The surface that the binder covers on this periplasmic protein from Neisseria sp. 3986 has two main parts. One is a helix face, where alanines and a leucine lie beside an asparagine and an arginine. The other is a loop running into a strand, which offers a lysine, several aliphatic side chains and backbone groups able to form hydrogen bonds.

The target sequence is: MKKTFTALLISAAAASPLAMAKDVNIAENTSGLPAAQVENIARAAMALGAKEPLVIQKSADGVRISGSDSAVCQVKLSQDANPKILNVSCKK

The binder is a 113-residue nanobody that starts as: QVQLVESGGGLVQPGRSLRLSCAASGYTVSDESHAWYRQAPGKQRELVASIFISGNTYYADSVKGRFTISRDNGKNTVYLQMNSLKPEDTAVYYCNVIFSDYWGQGTQVTVSS

Folding the sequences together gives this model.
Amino acid sequence: MKKTFTALLISAAAASPLAMAKDVNIAENTSGLPAAQVENIARAAMALGAKEPLVIQKSADGVRISGSDSAVCQVKLSQDANPKILNVSCKK
Amino acid sequence: QVQLVESGGGLVQPGRSLRLSCAASGYTVSDESHAWYRQAPGKQRELVASIFISGNTYYADSVKGRFTISRDNGKNTVYLQMNSLKPEDTAVYYCNVIFSDYWGQGTQVTVSS
Repeated sequence: MKKTFTALLISAAAASPLAMAKDVNIAENTSGLPAAQVENIARAAMALGAKEPLVIQKSADGVRISGSDSAVCQVKLSQDANPKILNVSCKK
Repeated sequence: QVQLVESGGGLVQPGRSLRLSCAASGYTVSDESHAWYRQAPGKQRELVASIFISGNTYYADSVKGRFTISRDNGKNTVYLQMNSLKPEDTAVYYCNVIFSDYWGQGTQVTVSS
């Protein structure tokens, strides 16, 4: 139970995205994933060039994220109880 | 306990090369997807390169052809080889397990005459 005190989040990593980033605009989310994972995946798609609002849909082996600028990212997930991201591929 | 430690940054002249290392502990590098991000003063953090569990890679347009991400499972380390460095590459570079809260502390890269 020792790792829960990292509630500071402002961690030594100096990863300040929490306070500086604006909310991600997701117009539709039918992925069935927990909200925190959806947010992480959405921000990664935006970093890869997808523009808000985003549409997140379940696909055969993961999720598909569509941006307003016609960018489409395919996120491939492992098929176990705790899925891992196997691949992300984005096209515009 | 998962830990990422970046190293290899420094001050270099334009046109030179650096190799960044992200030493991982607490997990096996080949079991996760990784990214390098960078953040220059006054700018938002931006994705530079990714290497996925599959072995596939992604590069931001600004670094494509100059930077190479790789991993060495024997050393449990992810690398970013940065060639033909430009002043606009000046930033703190961070290693990250993709879509997680695991980040390194960052390593400074400064490209200046």

Every statement about binding here is inferred from structures that are themselves predictions, and nothing has been measured. Residues are numbered sequentially along each chain, without an antibody numbering scheme. Each candidate is made from the best design so far, called the working design, and compared with it. At first this is the starting nanobody, which cannot be placed on the target with confidence.

Candidate 1 carries Phe52Met in CDR2, which in silico should lower affinity for the target. A flexible thioether replaces an aromatic ring, but neither version has a reliable pose, so contacts cannot explain the difference. Phe52 stays.

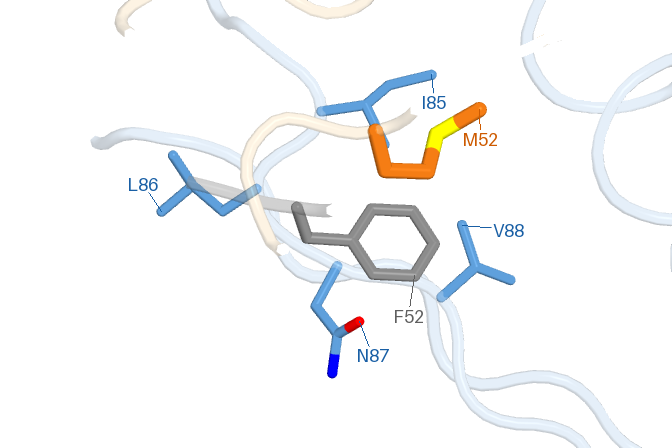
Phe52Met beside target Ile85, Leu86, Asn87 and Val88, with the old side chain in gray, the new one in orange and target residues in blue. In every panel, a dashed line is a polar contact in that particular model; the discussion ignores those that don't recur across predictions.

Candidate 2 combines Glu32Asp in CDR1 with Ile98Phe in CDR3, and the model reports improved binding. A credible pose now appears, in which Asp32 lies against target Lys84 and forms a salt bridge with it, while Phe98 rests on target Ala44 in the helix. The shorter acid may position its charge better, and a small alanine leaves room for a ring, but neither mutation can be credited alone. Both enter the working design.

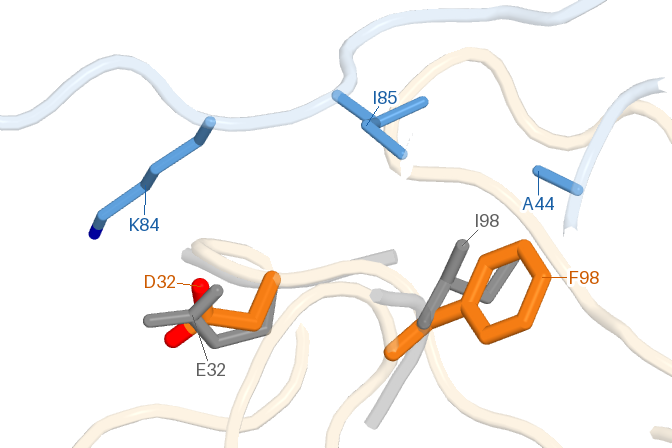
Glu32Asp and Ile98Phe with target Ala44, Lys84 and Ile85.

In candidate 3, grafting Phe52Tyr and Ser54Thr onto CDR2 of the working design is predicted to loosen its grip. Beforehand, Phe52 covers target Ile85, Asn87 and Val88, while Ser54 pairs backbone to backbone with target Leu86 and hydrogen-bonds to Asn87. Afterwards the placement is uncertain. A tyrosine hydroxyl may be hard to bury on this largely apolar patch, although the threonine's effect cannot be separated out. The pair is dropped.

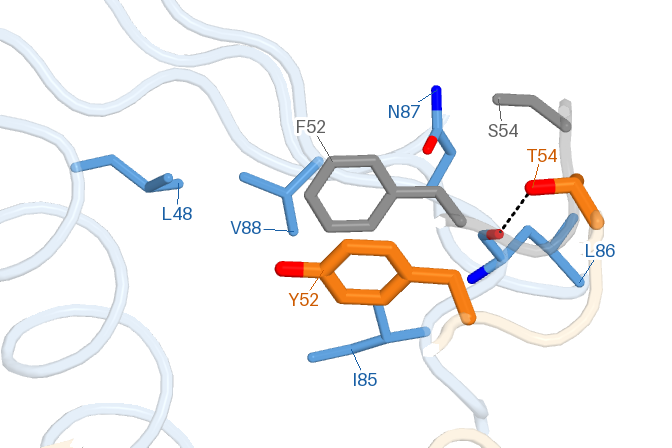
Phe52Tyr and Ser54Thr with target Leu48 and Ile85 through Val88.

Candidate 4, with Asp31Ala in CDR1 and Phe52Leu, should sharply lower affinity in silico. No dependable pose remains. Asp31 bonds to target Lys84 through its own backbone, which alanine could in principle still do, whereas leucine cannot reproduce the flat face of Phe52. That casts suspicion on the lost ring without proving it responsible, and neither mutation is kept.

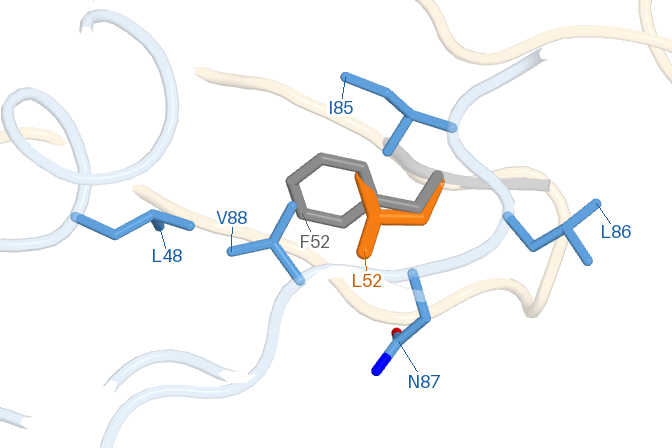
Phe52Leu laid onto the earlier pose, near target Leu48 and Ile85 through Val88.

For candidate 5, Asp32Trp with Ser33Val in CDR1, the model gives severely impaired binding. Tryptophan removes the charge that pairs with target Lys84, and valine removes the hydroxyl that bonds to the backbone of target Ile85. The nanobody no longer settles convincingly, which suggests that this stretch is better served by small polar side chains. Asp32 and Ser33 remain.

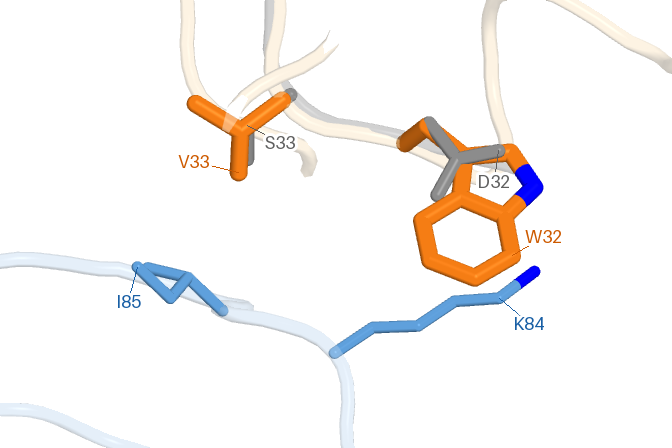
Asp32Trp and Ser33Val superimposed on the earlier pose, with target Lys84 and Ile85.

Candidate 6 adds Asn56Pro in CDR2 and Phe99Gln in CDR3, leaving the predicted grip about the same. Asn56 hydrogen-bonds to target Asn87, whereas proline only rests against it. Phe99 touches target Gln37, Asn40, Ile41, Pro83 and Ile85, while glutamine, in a shifted pose, lies on Arg43 and Ala44. Binder Ser54 also loses its bond to target Asn87. The new packing may offset these losses, but with no net gain the pair is set aside.

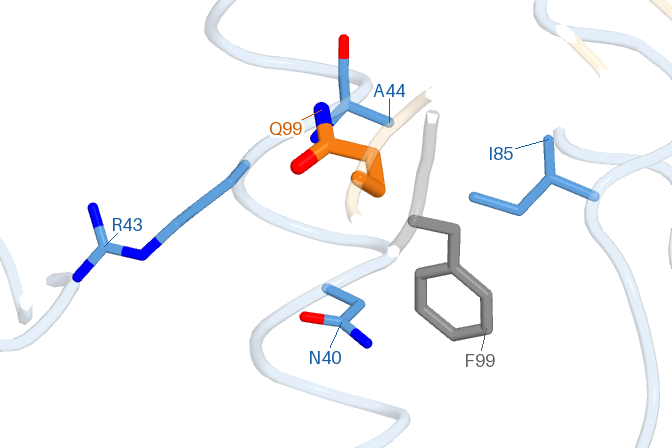
Phe99Gln with the old binder laid onto the new pose, near target Asn40, Arg43, Ala44 and Ile85.

In silico, candidate 7, with Tyr58Arg in CDR2 and Phe99Leu, should lower affinity. Tyr58 lies on target Leu48 and Phe99 spans helix and loop, and with both replaced the pose becomes unreliable. Since position 99 has just accepted a non-aromatic residue, a charge beside the apolar Leu48 is a plausible culprit, though it is not tested alone. The working design stands.

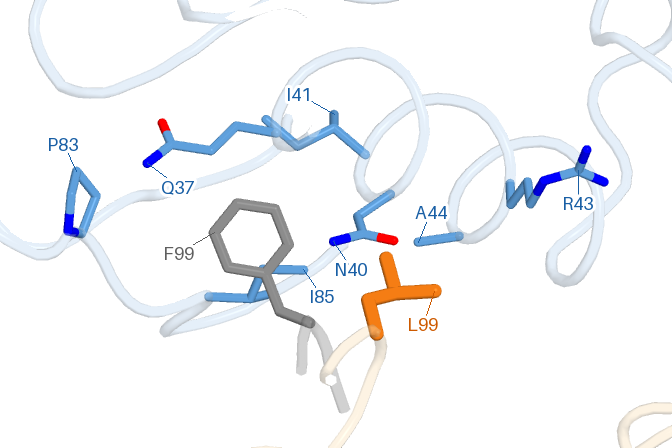
Phe99Leu laid onto the earlier pose, among target Gln37, Asn40, Ile41, Pro83 and Ile85.

Candidate 8 is Phe99Trp alone, and modelled binding is essentially unaltered. As the pose adjusts, tryptophan keeps the phenylalanine's partners, adds target Leu77 and Lys84, and hydrogen-bonds to the backbone of target Gln37. More contact need not mean a better design, perhaps because fitting the larger ring has its own cost. Phe99 is retained.

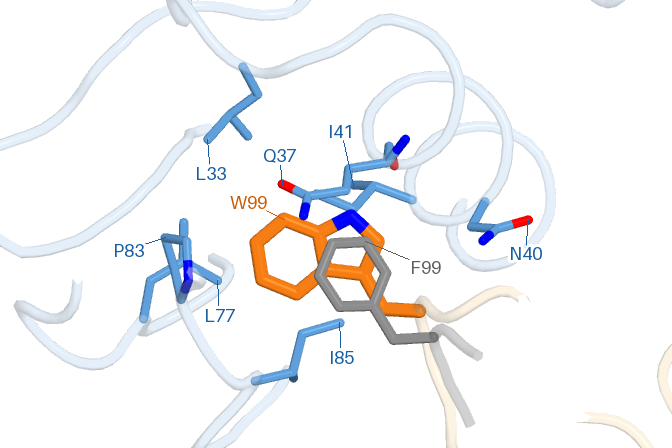
Phe99Trp among target Gln37, Asn40, Ile41, Leu77, Pro83 and Ile85.

Grafting Asp32Phe and Asn56Gln onto the working design gives candidate 9, whose grip is expected to be looser. Phenylalanine cannot form the salt bridge with target Lys84, and the longer glutamine may misplace the amide that bonds to target Asn87. No trustworthy pose is available to check either idea. As in candidate 5, an aromatic residue at 32 accompanies a setback, and the pair is rejected.

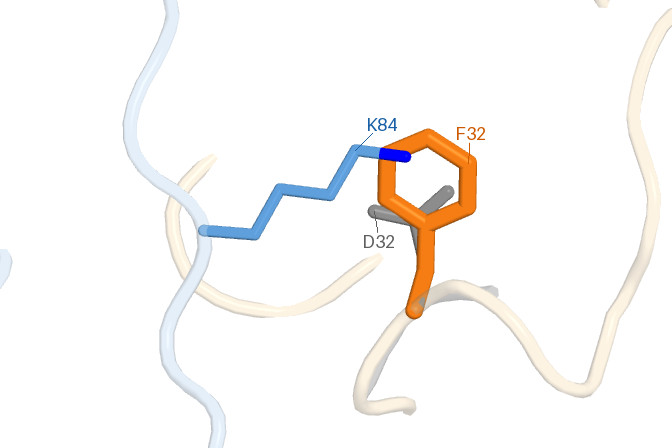
Asp32Phe superimposed on the earlier pose, beside target Lys84.

Candidate 10 pairs Ser54Thr with Tyr58His, which in silico should raise affinity. Thr54 packs against target Leu86 in place of the serine's hydrogen bonds, and His58 keeps a ring on target Leu48. The pose shifts, so that binder Phe99 leaves target Gln37 and Ile41, reaches Ala44 and Val88, and bonds through its backbone to Asn40.

Both mutations are carried forward. Ser54Thr is also part of the unsuccessful candidate 3, so a rejected pair does not condemn each of its members. Here the gain could come from either mutation or from the way they reseat the binder together.

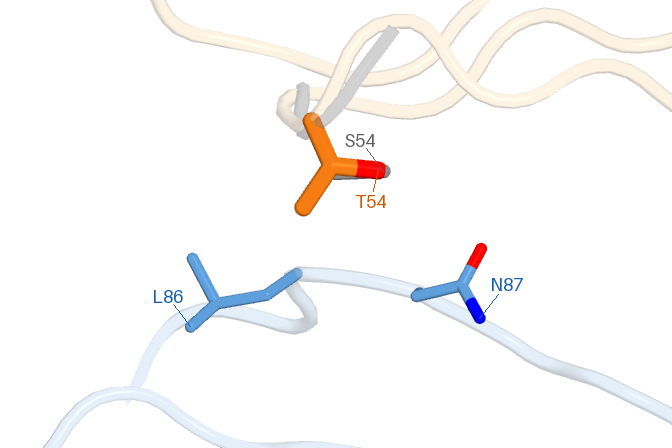
Ser54Thr with the old binder laid onto the new pose, beside target Leu86 and Asn87.

For candidate 11, Asp101Gly in CDR3, the model reports impaired binding. Neither residue has a lasting contact with the target, yet the pose moves, parting binder Ile53 from target Lys84 and binder Phe99 from target Val88. Glycine may make the loop more flexible and so disturb contacts at a distance. Asp101 stays.

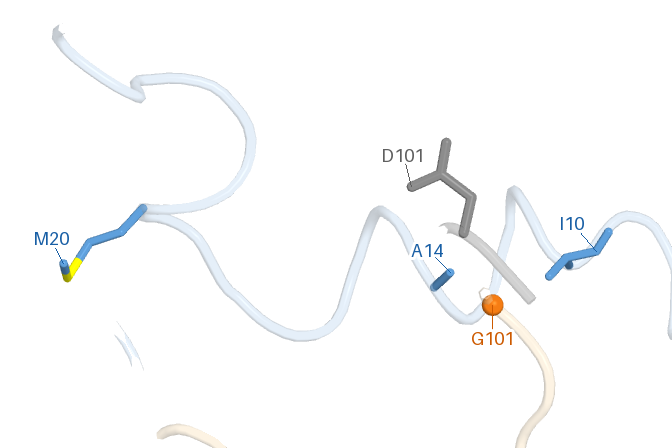
Asp101Gly with target Ile10, Ala14 and Met20.

Candidate 12 introduces Asn56Tyr and Asp101Glu, and the predicted grip loosens greatly. Asn56 both touches and hydrogen-bonds to target Asn87, Asp101 has no stable partner, and the mutant cannot be placed reliably. A bulky ring may not fit where the small amide sits, although the longer acid could also disturb CDR3. Both are discarded.

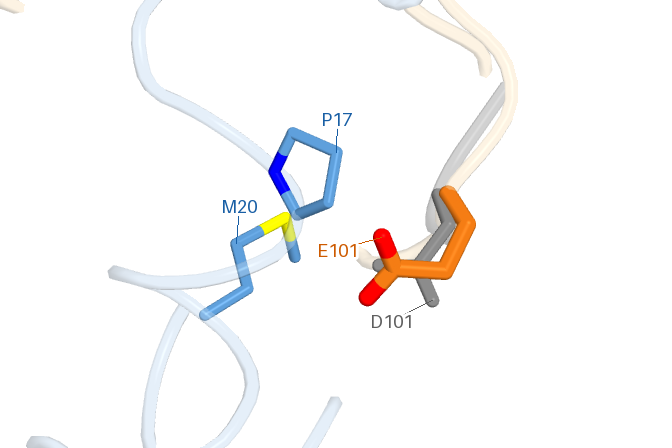
Asp101Glu laid onto the earlier pose, with target Pro17 and Met20.

In silico, Ser33Tyr in CDR1 and Ile53Tyr in CDR2, together candidate 13, should lower affinity by a wide margin. Ser33 only grazes target Ile85 at this stage, while Ile53 lies against target Lys84 and Leu86. With two tyrosines the pose is ill defined, possibly because they crowd a segment that the binder must approach closely. Neither is adopted.

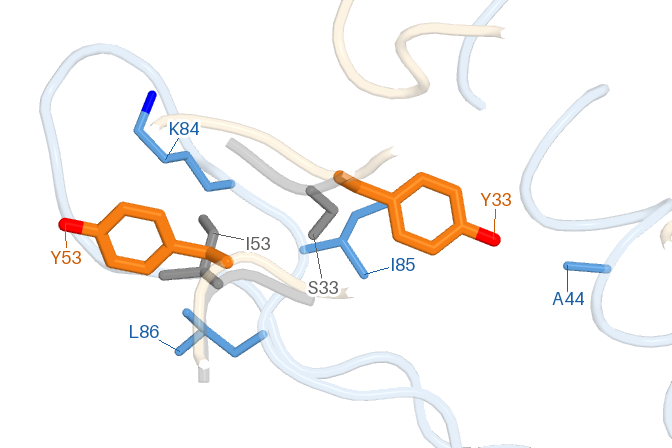
Ser33Tyr and Ile53Tyr with target Ala44, Lys84, Ile85 and Leu86.

Candidate 14 is Ile53Met, for which modelled binding is impaired. Methionine keeps the contacts with target Lys84 and Leu86 and even gains a backbone pairing with Leu86. However, the binder shifts, and its Phe99 loses both the bond to target Asn40 and the contact with Val88. A local gain seems to be outweighed elsewhere, so Ile53 remains.

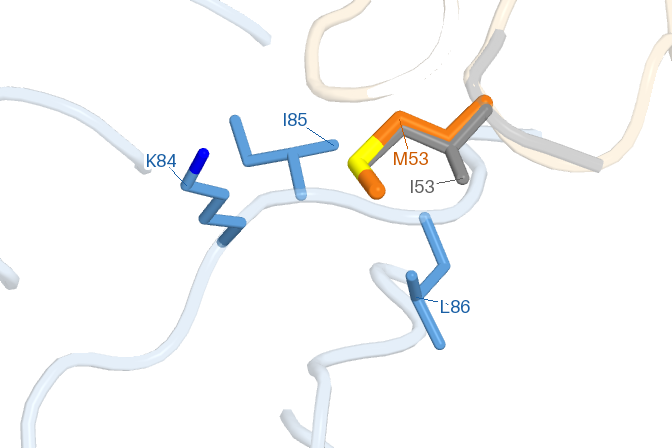
Ile53Met beside target Lys84, Ile85 and Leu86.

In candidate 15, grafting Phe98Glu onto the working design is predicted to improve its grip greatly. Where phenylalanine rests only on target Ala44, glutamate lies along target Lys84 and Ile85, hydrogen-bonds to the backbone of Ile85, and uses its own backbone to bond to target Asn40. No salt bridge with the lysine appears, so the likely benefit is a set of hydrogen bonds engaging both helix and loop.

The pose shifts too. Binder Asp32 gains packing with target Lys84, Phe52 with target Ile85, and Thr54 bonds to the backbone of target Leu86, while binder Phe99 gives up target Asn40, Ile85 and Val88. Glu98 joins the working design.

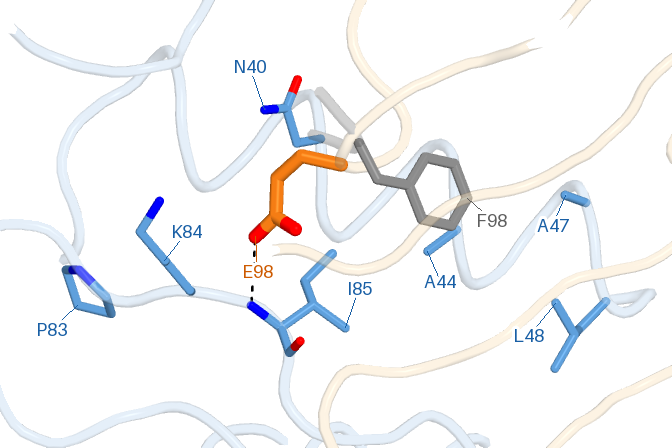
Phe98Glu among target Asn40, Ala44, Pro83, Lys84 and Ile85.

Candidate 16, with Tyr27His and Thr28Tyr in CDR1, should not appreciably alter affinity in silico. The pose moves, but neither position holds a steady contact before or after, which probably explains the indifference. The mutations are not kept.

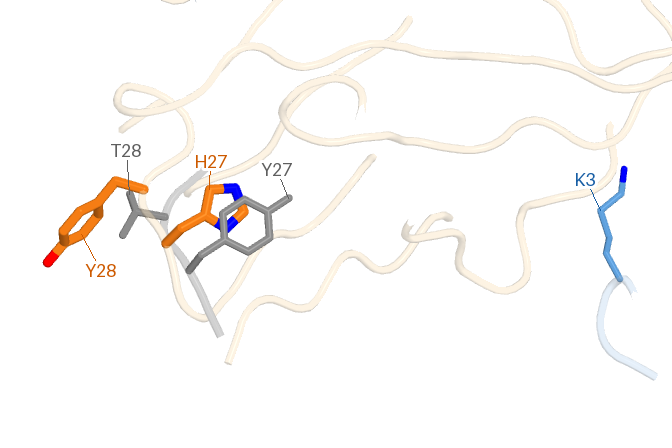
Tyr27His and Thr28Tyr with target Lys3.

For candidate 17, Thr28Gln, the model shows binding about unaltered. Glutamine, like threonine and tyrosine, finds no lasting partner, consistent with a position outside the interface. Thr28 stays.

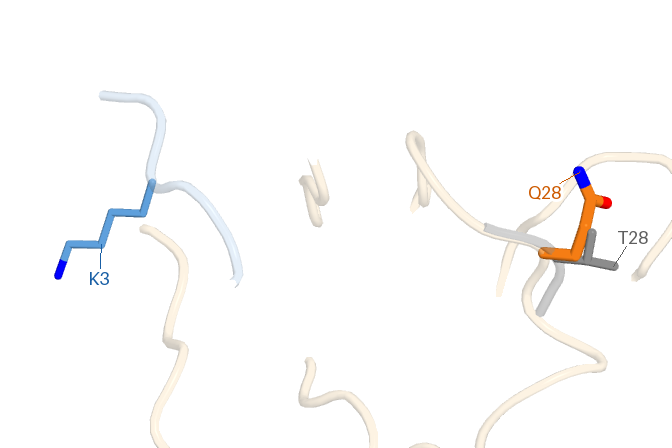
Thr28Gln with target Lys3.

Candidate 18 places Glu98Leu on the working design and is expected to loosen its grip severely. Leucine holds none of the glutamate's contacts with target Asn40, Lys84 and Ile85. In the altered pose binder Phe99 regains target Ile85, but packing is lost between Asp32 and target Lys84, framework Leu47 and target Leu48, and Phe52 and target Ile85. Single mutations now show glutamate well ahead of both phenylalanine and leucine, suggesting that its polar tip matters more than hydrophobic bulk. Glu98 is retained.

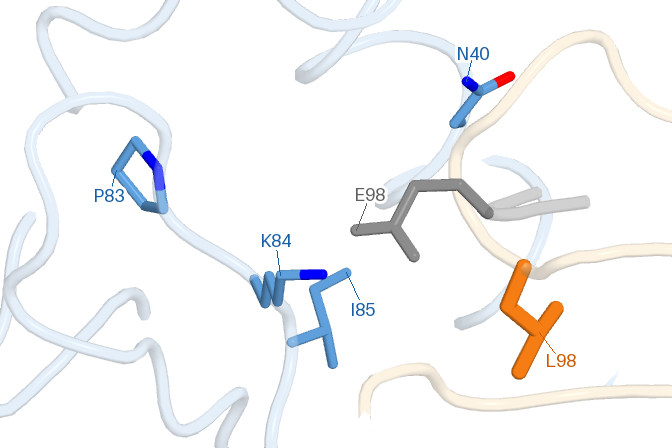
Glu98Leu with target Asn40, Pro83, Lys84 and Ile85.

The best design overall is candidate 15, which differs from the start by Glu32Asp, Ser54Thr, Tyr58His and Ile98Glu. Its interface is modelled with confidence, and it is predicted to bind far better than the starting nanobody.

Its sequence is: QVQLVESGGGLVQPGRSLRLSCAASGYTVSDDSHAWYRQAPGKQRELVASIFITGNTHYADSVKGRFTISRDNGKNTVYLQMNSLKPEDTAVYYCNVEFSDYWGQGTQVTVSS

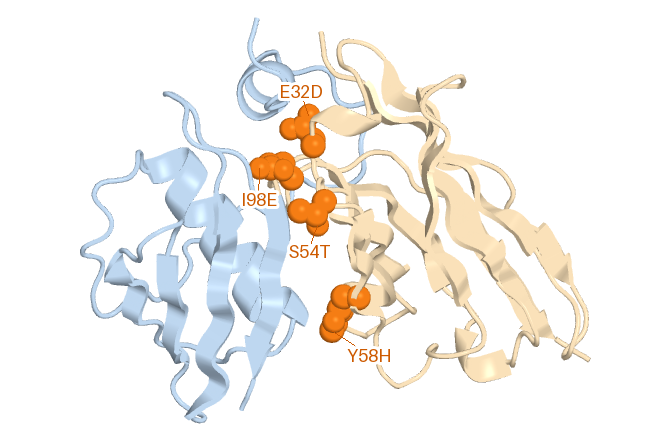
The whole final complex, with the target in pale blue, the binder in pale orange and the side chains that differ from the start as orange spheres.

Against this target, the predictions favor a binder that follows the segment from Lys84 to Val88 closely and hydrogen-bonds to its backbone. The clearest preference is for glutamate at binder position 98, which joins Ser33 in bonding to the backbone of target Ile85. Around it, the favored design has a short acid at 32 for target Lys84, phenylalanine at 52 over target Ile85, Asn87 and Val88, the β-branched Ile53 and Thr54 on target Leu86, and a small amide at 56 for target Asn87. The evidence for 32, 33, 54 and 56 comes from paired mutations and is correspondingly less certain.

On the helix, the predictions favor modest packing, with binder His58 and Leu47 on target Leu48, and binder Tyr37 and Phe99 on target Ala47. Binder Asp101 ends in a salt bridge with target Arg43, although it has no steady partner at the stage when it is mutated. Position 99 tolerates quite different side chains, and the changes tried at 27 and 28 matter little. The predictions argue against hydrophobic residues at 98, replacing Phe52, methionine at 53 and glycine at 101, and, more tentatively, against large aromatic rings at 32, 33, 53 and 56, where the binder lies close against the target's loop and strand.